Client: The target is a cytosine-specific methyltransferase from Bacillales, with this sequence: MIDLFCGAGIGAVGFKLAGYDIVDALDYKKYAVDTYNKNIGNHARVVDIRKIKGSELPQADVIVGGFPCKPFSGGGAQRGEKDEANGDLGKHFLRIIKETKPKAFIVENVKGLTFKKHKNFLRYLLCTFEDLGYKISWKLINCYDYGIPQDRERVFIVGMHSSLNKTFCFPDTVSTEERKHLIDAIGDLPEPSGEHNIPNHKEYYDEGFSPRYLSRNRQRQWFEPSFTIVSTARQLPLHPNPPNYDIRKMSEYDCLPPRRFTVRECLRIQSVPDWFSFNEDIPLDKQYERCSGIPSLFAYILGSSLALQINSQKYK

The starting minibinder is: MKEKLEELKKKMKELIKALSDSENPDEAQIKAYNKLLREAFELLIRTDSLDEALDFAKEMYGE

Predicted structure:
């Protein structure tokens, strides 16, 4: 497997546990690569994929890429394929697939890719992959439907080379009884200020609340999934305690508002194992930024299913 | 914990072989396999060691 946008490696945890040999991992941010190499394996490198040729990559059966999402997010500039810096990375992903011809690939992107204003770009991606000789399966996934304690909607595009004579089949969603919630992820963690040695759990973002933050509910309860863990510390959800705290009504309460999540809590909500950590010398905002990615459990489920479908031409 | 992982590993290897050898995979076996994947992951994220988690993966997929 090659990961073209590896980040800090929270997705790579899932793929390694699914049995993939990750032979190359690329990101353009040094602190992300350093975190990856600390926790996953010493094979990640600082690379801009716009400047690398497929001939410079090792051979791999699977390529994974989650190219930057700003053009397709509801909060972005709304430029789509016209954003030359961000729209260009999708075309470079396509180029690398053409140059390397893996057995399969996984593309991850934000829900915004499915919006009508981006329909032409999504169609371009799908048609180009098919022209390159891949059978395509794609879906808008909520990670909550797969046993991750988070409302996290993402688009996954999975291509299998036509020589495999298969189209990828997404795993079934879990039952109501199998769903996980905030209590399952973070209910056993001590207070950040308490006596503990848990890495990345002493600090949290505490710089107040903007008018935009105050304009909507930011708290989920213990028996609910988290809101989406975003890359911006300022926008992170509020802790379930004290319960039933609507930040829109902050002036009506006698108690202090709940705190935002710590980095450890964000990692737990992303299903990341406790042995994964950021070095404490990495700035807190950069640690938070790299908690956003494919949840480790979902990468495990998706990667295991893809590996089975590649190896079994009869799996349907 | 170690005994639980070995039990899961044995069941998963049996299902992987059955699914890989079948021309028409049984939907119940696929569902059972996906459930075992989630159970195995719940144990693997509670280990204190990356090496223990990777040893399970190596034995499952022949790495």
């Amino acid at each position: 497997m090659i990961d073209l946008f590896c980040g800090a490696g929270i997705g790579a945890v899932g793929f390694k546990l699914a049995g993939y040999d990750i032979v190359d991992a690329l990101d353009y941010k040094k602190y992300a690569v350093d975190t990856y190499n600390k926790n996953i394996g010493n094979h990640a490198r600082v690379v801009d994929i716009r400047k690398i040729k497929g001939s410079e990559l090792p051979q791999a059966d699977v390529i994974v890429g989650g190219f930057p999402c700003k053009p397709f997010s509801g909060g972005g500039a709304q430029r789509g394929e016209k954003d030359e810096a961000n729209g260009d990375l999708g075309k470079h992903f396509l180029r690398i697939i053409k140059e390397t011809k893996p057995k399969a690939f996984i593309v991850e992107n934000v829900k915004g890719l499915t919006f009508k204003k981006h329909k032409n770009f999504l169609r371009y991606l799908l048609c180009t992959f098919e022209d390159l000789g891949y059978k395509i399966s794609w879906k808008l996934i909520n990670c909550y439907d797969y046993g991750i304690p988070q409302d996290r909607e993402r688009v996954f595009i999975v291509g299998m080379h036509s020589s495999l004579n298969k189209t990828f089949c997404f795993p079934d969603t879990v039952s109501t009884e199998e769903r996980k919630h905030l209590i399952d992820a973070i209910g056993d963690l001590p207070e950040p200020s308490g006596e503990h040695n848990i890495p990345n759990h002493k600090e949290y973002y505490d710089e107040g609340f903007s008018p935009r933050y105050l304009s909507r509910n930011r708290q989920r309860q213990w028996f609910e999934p988290s809101f989406t863990i975003v890359s911006t510390a300022r926008q992170l959800p509020l802790h379930p305690n004290p319960p039933n705290y609507d930040i829109r009504k902050m002036s009506e309460y006698d108690c202090l508002p709940p705190r935002r999540f710590t980095v450890r809590e964000c990692l737990r909500i992303q299903s990341v194992p406790d042995w994964f950590s950021f070095n404490e010398d990495i700035p807190l905002d950069k640690q938070y930024e790299r908690c956003s990615g494919i949840p480790s459990l979902f990468a495990y489920i998706l990667g295991s299913s893809l590996a089975l479908q590649i190896n079994s031409q009869k799996y349907k | 914990m170690k005994e639980k992982l070995e039990e899961l590993k044995k069941k998963m290897k049996e299902l992987i072989k059955a699914l890989s050898d079948s021309e028409n995979p049984d939907e119940a076996q696929i569902k059972a396999y996906n459930k075992l994947l989630r159970e195995a992951f719940e144990l693997l994220i509670r280990t204190d060691s990356l090496d223990e988690a990777l040893d399970f993966a190596k034995e499952m997929y022949g790495e």

Consultant: Every structure and every effect on binding discussed here is a computed prediction, not a measurement.

Client: What happens to the binder with phenylalanine in place of Leu37 and methionine in place of Glu63?

Consultant: Leu37 rests against target Tyr300 and Ser304, while Glu63 grazes target Gly19. The mutant is predicted to diminish binding. Phe37 keeps both neighbors and adds a backbone hydrogen bond to Tyr300, and Met63 meets target Gly19 and Tyr20. These contacts don't explain the loss.

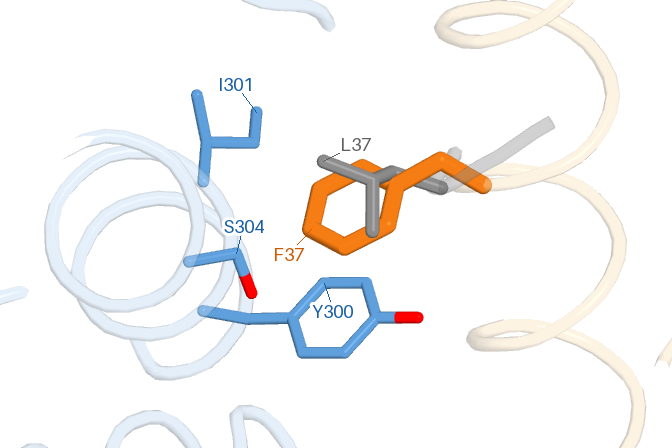
Phenylalanine in place of Leu37 near target Tyr300, Ile301 and Ser304, with the old side chain gray, the new one orange and target residues blue. These views use one predicted model apiece and draw its polar contacts as dashes; the discussion ignores those that don't recur across predictions.

Client: And valine in place of Ile30, with lysine in place of Leu50?

Consultant: Ile30 has no lasting target contact, and Leu50 lies against target Trp275. Predicted binding is essentially unchanged. Val30 stays free, while Lys50 hydrogen-bonds to the backbone of target Asn39 and still meets Trp275, its long hydrocarbon stem perhaps standing in for leucine.

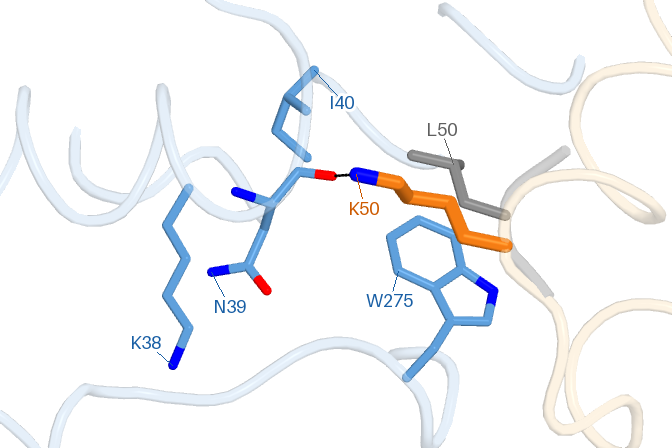
Lysine in place of Leu50, near target Asn39, Ile40 and Trp275.

Client: How about glutamate in place of Ile45 and lysine in place of Glu63?

Consultant: Ile45 touches target Pro273, and Glu63 brushes target Gly19. No real shift in binding is predicted. Glu45 retains Pro273 and makes a backbone hydrogen bond with target Asp274, while Lys63 has no stable partner. New salt bridges elsewhere bring no net benefit.

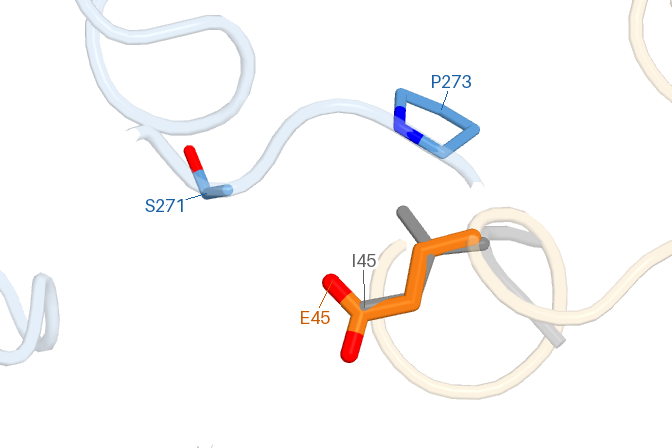
Glutamate in place of Ile45, beside target Ser271 and Pro273.

Client: What about glutamine in place of Glu23 and proline in place of Ala53?

Consultant: Glu23 only skims target Lys314, as Ala53 does target Leu17. This pair is predicted to diminish binding, so the starting design stays. Gln23 grazes target Gln313 and Lys316, and Pro53 presses on Leu17. Proline may strain the binder's third helix, though the substitutions aren't tested separately.

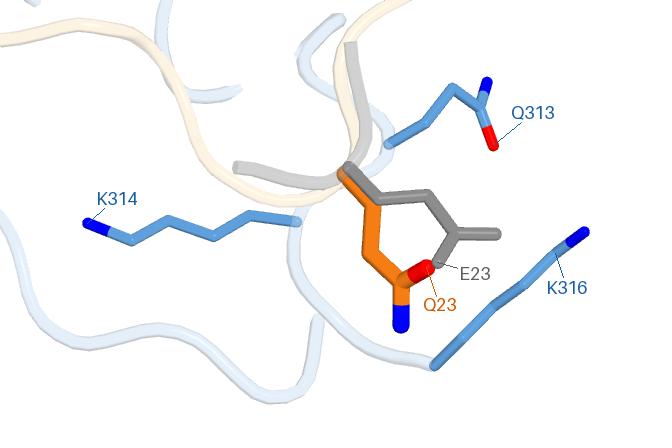
Glutamine in place of Glu23, near target Gln313, Lys314 and Lys316.

Client: Suppose we put tyrosine in place of Ile30 and methionine in place of Ile45?

Consultant: Ile30 lacks a regular partner, and Ile45 sits on target Pro273. Together the substitutions are predicted to boost binding, giving the best design so far. Tyr30 reaches target Tyr315, and Met45 spreads across target Ser271, Val272 and Pro273. Longer side chains plausibly cover more surface, but neither can take sole credit.

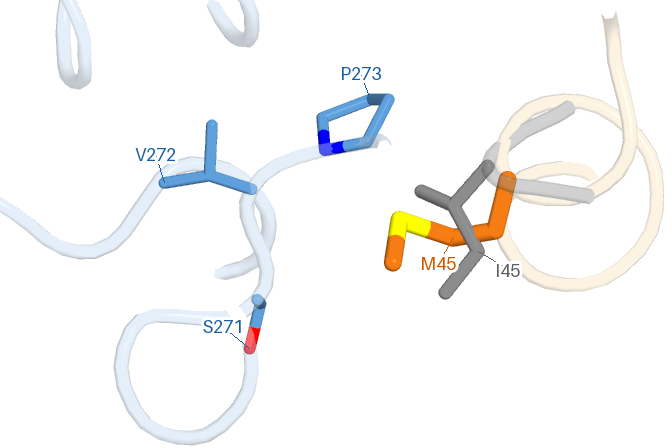
Methionine in place of Ile45, alongside target Ser271, Val272 and Pro273.

Client: Building on that, what about glycine in place of Glu23 and valine in place of Asn34?

Consultant: Glu23 now leans on target Lys314, while Asn34 lightly touches target Pro171, Asp172 and Ile301. Binding is predicted to hold level, so neither is kept. Gly23 loses its contact and Val34 settles onto Pro171, effects that might cancel.

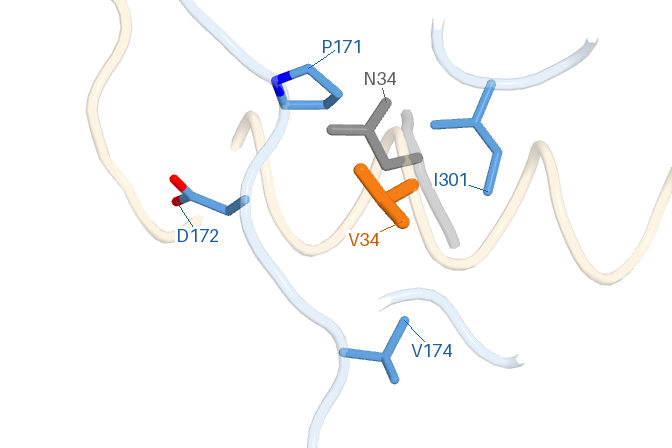
Valine in place of Asn34, near target Pro171, Asp172, Val174 and Ile301.

Client: And glutamine in place of both Ala57 and Tyr61?

Consultant: Ala57 just reaches target Leu17, and Tyr61 hydrogen-bonds to target Tyr300. The prediction is for about the same binding. Gln57 contacts Leu17 and hydrogen-bonds to its backbone, while Gln61 disengages, suggesting that the tyrosine's bond is replaceable.

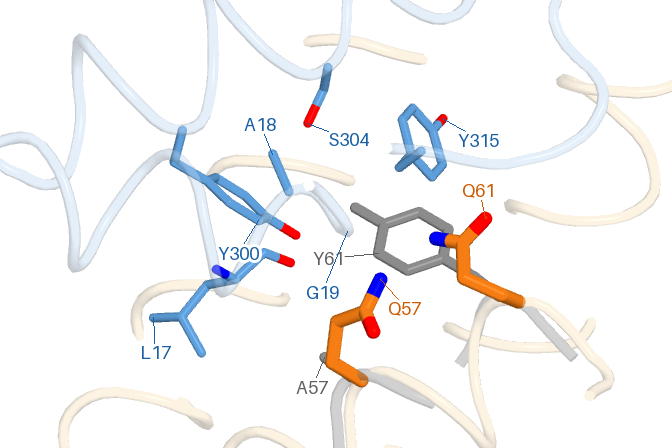
Glutamine in place of Ala57 and Tyr61, near target Leu17, Ala18, Gly19 and Tyr300.

Client: What does asparagine in place of Tyr33 do?

Consultant: Tyr33, on the binder's second helix, lies against target Leu308. This single substitution is predicted to diminish binding sharply and is not kept. Asn33 hardly reaches Leu308, probably because a short polar side chain cannot cover a hydrophobic residue as a ring does.

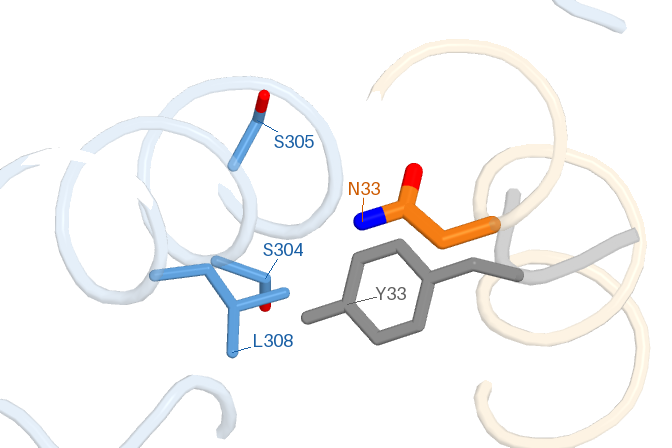
Asparagine in place of Tyr33, near target Ser304, Ser305 and Leu308.

Client: What about valine in place of Asn34, with leucine in place of Tyr61?

Consultant: Asn34 skims target Pro171, Asp172 and Ile301, and Tyr61 has its hydrogen bond to target Tyr300. The combination is predicted to boost binding and becomes the best design so far. Val34 rests on Pro171, while Leu61 only brushes target Ala18 and Gly19. Nonpolar valine should suit proline's ring, but its earlier pairing was neutral, so the gain cannot be assigned to it alone.

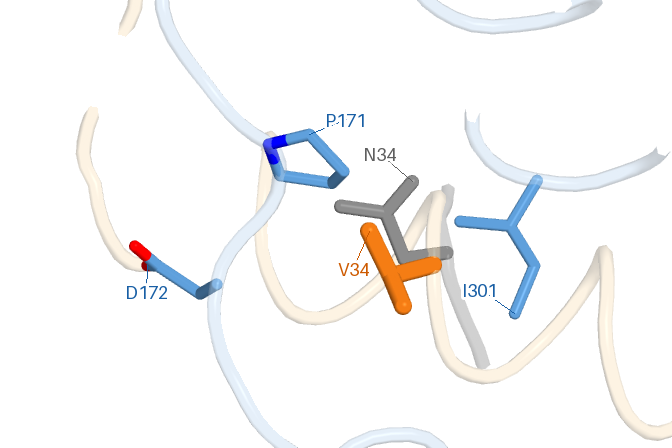
Valine in place of Asn34, beside target Pro171, Asp172 and Ile301.

Client: On that design, how does glutamine in place of Ala57 fare by itself?

Consultant: Ala57 sits against target Leu17. Here the substitution is predicted to diminish binding, so alanine stays. Gln57 again hydrogen-bonds to Leu17's backbone, but binder Tyr30 loses target Cys169, and binder Ser49 loses a backbone hydrogen bond to target Trp275. The extra bulk may shift the binder in this setting, although it was tolerated alongside Gln61.

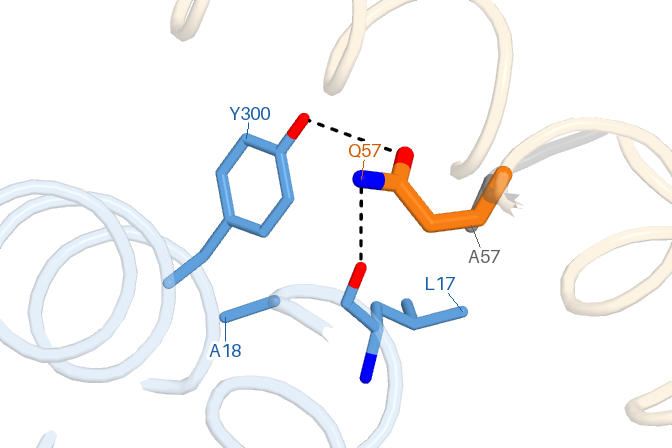
Glutamine in place of Ala57, near target Leu17, Ala18 and Tyr300.

Client: And leucine in place of Pro25?

Consultant: Pro25, in a binder loop, has no consistent target contact at this stage. Leucine is predicted to boost binding, making this the best design so far. Leu25 nestles against target Cys169 and Gln309, and binder Tyr30 gains target Phe170 and Ser305. Although some contacts elsewhere lapse, leucine's reach seems to complete a hydrophobic cluster.

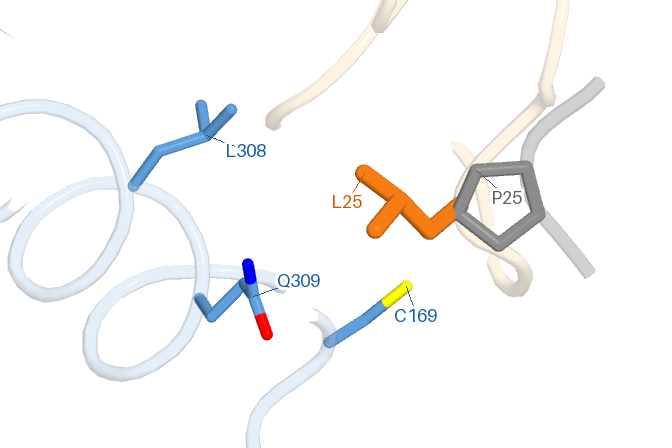
Leucine in place of Pro25, near target Cys169, Leu308 and Gln309.

Client: What of arginine in place of Lys31 and phenylalanine in place of Tyr33?

Consultant: Lys31 has no steady partner, and Tyr33 covers target Leu308. Predicted binding stays much the same, and neither is adopted. Arg31 forms a salt bridge with target Asp172, while Phe33 touches target Ser304 and Leu308. The ring at 33 appears to matter more than its hydroxyl.

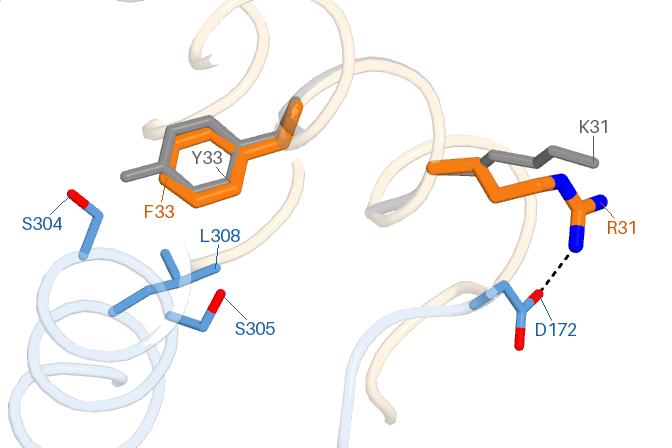
Phenylalanine in place of Tyr33 and arginine in place of Lys31, near target Asp172, Ser304 and Leu308.

Client: How about lysine in place of Glu27 and serine in place of Phe41?

Consultant: Glu27 is near the like-charged target Asp172, and Phe41 contacts target Ser271, Ser296, Leu297 and Tyr300. The prediction is that these diminish binding. Lys27 finds no partner, and Ser41 keeps only Tyr300. Losing the ring's broad coverage likely outweighs any relief from charge repulsion.

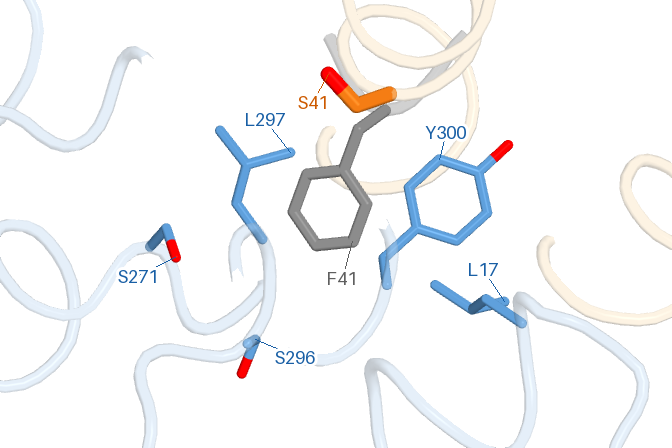
Serine in place of Phe41, near target Ser271, Ser296, Leu297 and Tyr300.

Client: And valine in place of Leu25, with methionine in place of Leu37?

Consultant: Leu25 touches target Cys169 and Gln309, and Leu37 meets target Tyr300 and Ser304. This mutant is predicted to diminish binding greatly. Val25 keeps only Cys169, binder Tyr30 loses target Ser305, and Met37 retains leucine's neighbors. Valine may be too short and methionine may fit less well, but their shares are unresolved.

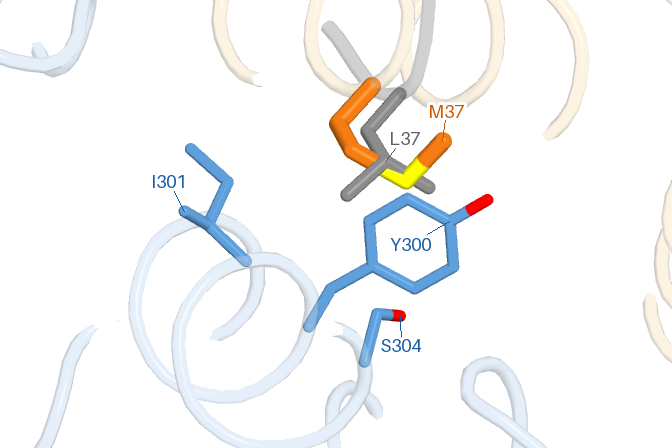
Methionine in place of Leu37, near target Tyr300, Ile301 and Ser304.

Client: What about serine in place of Tyr33 and isoleucine in place of Met60?

Consultant: Tyr33 rests on target Leu308, while Met60 makes no lasting target contact. The substitutions are predicted to diminish binding. Neither new residue engages the target, and binder Leu25 and Tyr30 lose contacts too. As with asparagine, removing the ring at 33 is the likely cause.

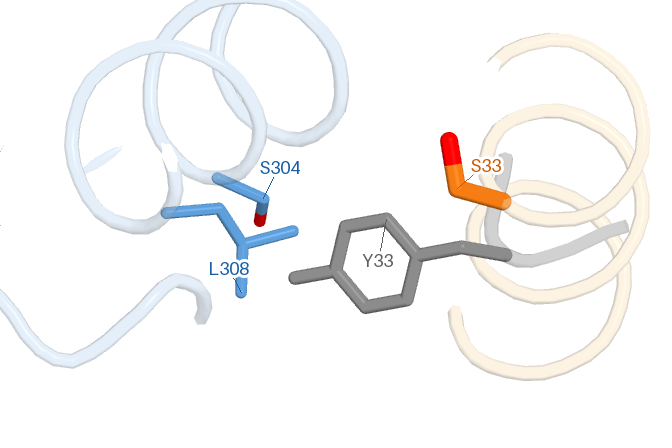
Serine in place of Tyr33, near target Ser304 and Leu308.

Client: Which design is best overall?

Consultant: The one carrying Leu25, Tyr30, Val34, Met45 and Leu61. Together they are predicted to boost binding greatly over the start, with a confidently modelled interface. Its sequence is: MKEKLEELKKKMKELIKALSDSENLDEAQYKAYVKLLREAFELLMRTDSLDEALDFAKEMLGE

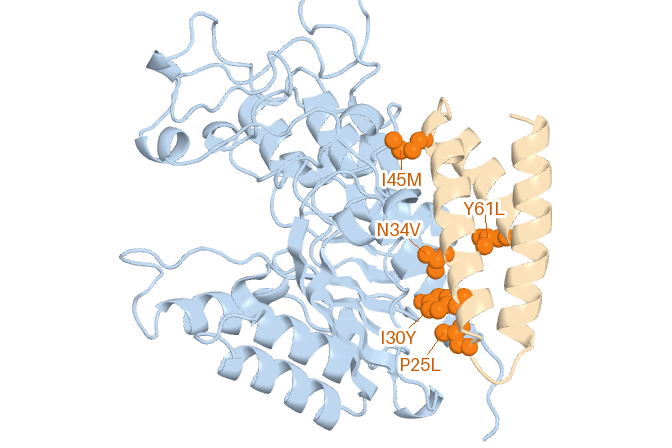
The final complex, with the target pale blue, the binder pale orange and side chains that differ from the start as orange spheres.

Client: So what does this target want from a binder?

Consultant: The predictions favor broad nonpolar contact, mainly from the binder's second helix. The clearest preferences are an aromatic ring at 33 over target Leu308 and leucine at 25 against target Cys169 and Gln309. Evidence from paired substitutions also supports Tyr30 along target Cys169 to Pro171, Val34 on Pro171, Leu37 and Phe41 around target Tyr300, and Met45 across target Ser271 to Pro273.

Binder Arg38 and Glu42 form salt bridges with target Glu178 and Lys180, though neither is varied, and extra polar contacts alone are a poor guide to predicted gains. The predictions favor keeping alanine at 57 and avoiding small polar residues at 33. More tentatively, they disfavor serine at 41, valine at 25, phenylalanine or methionine at 37, and proline within the third helix.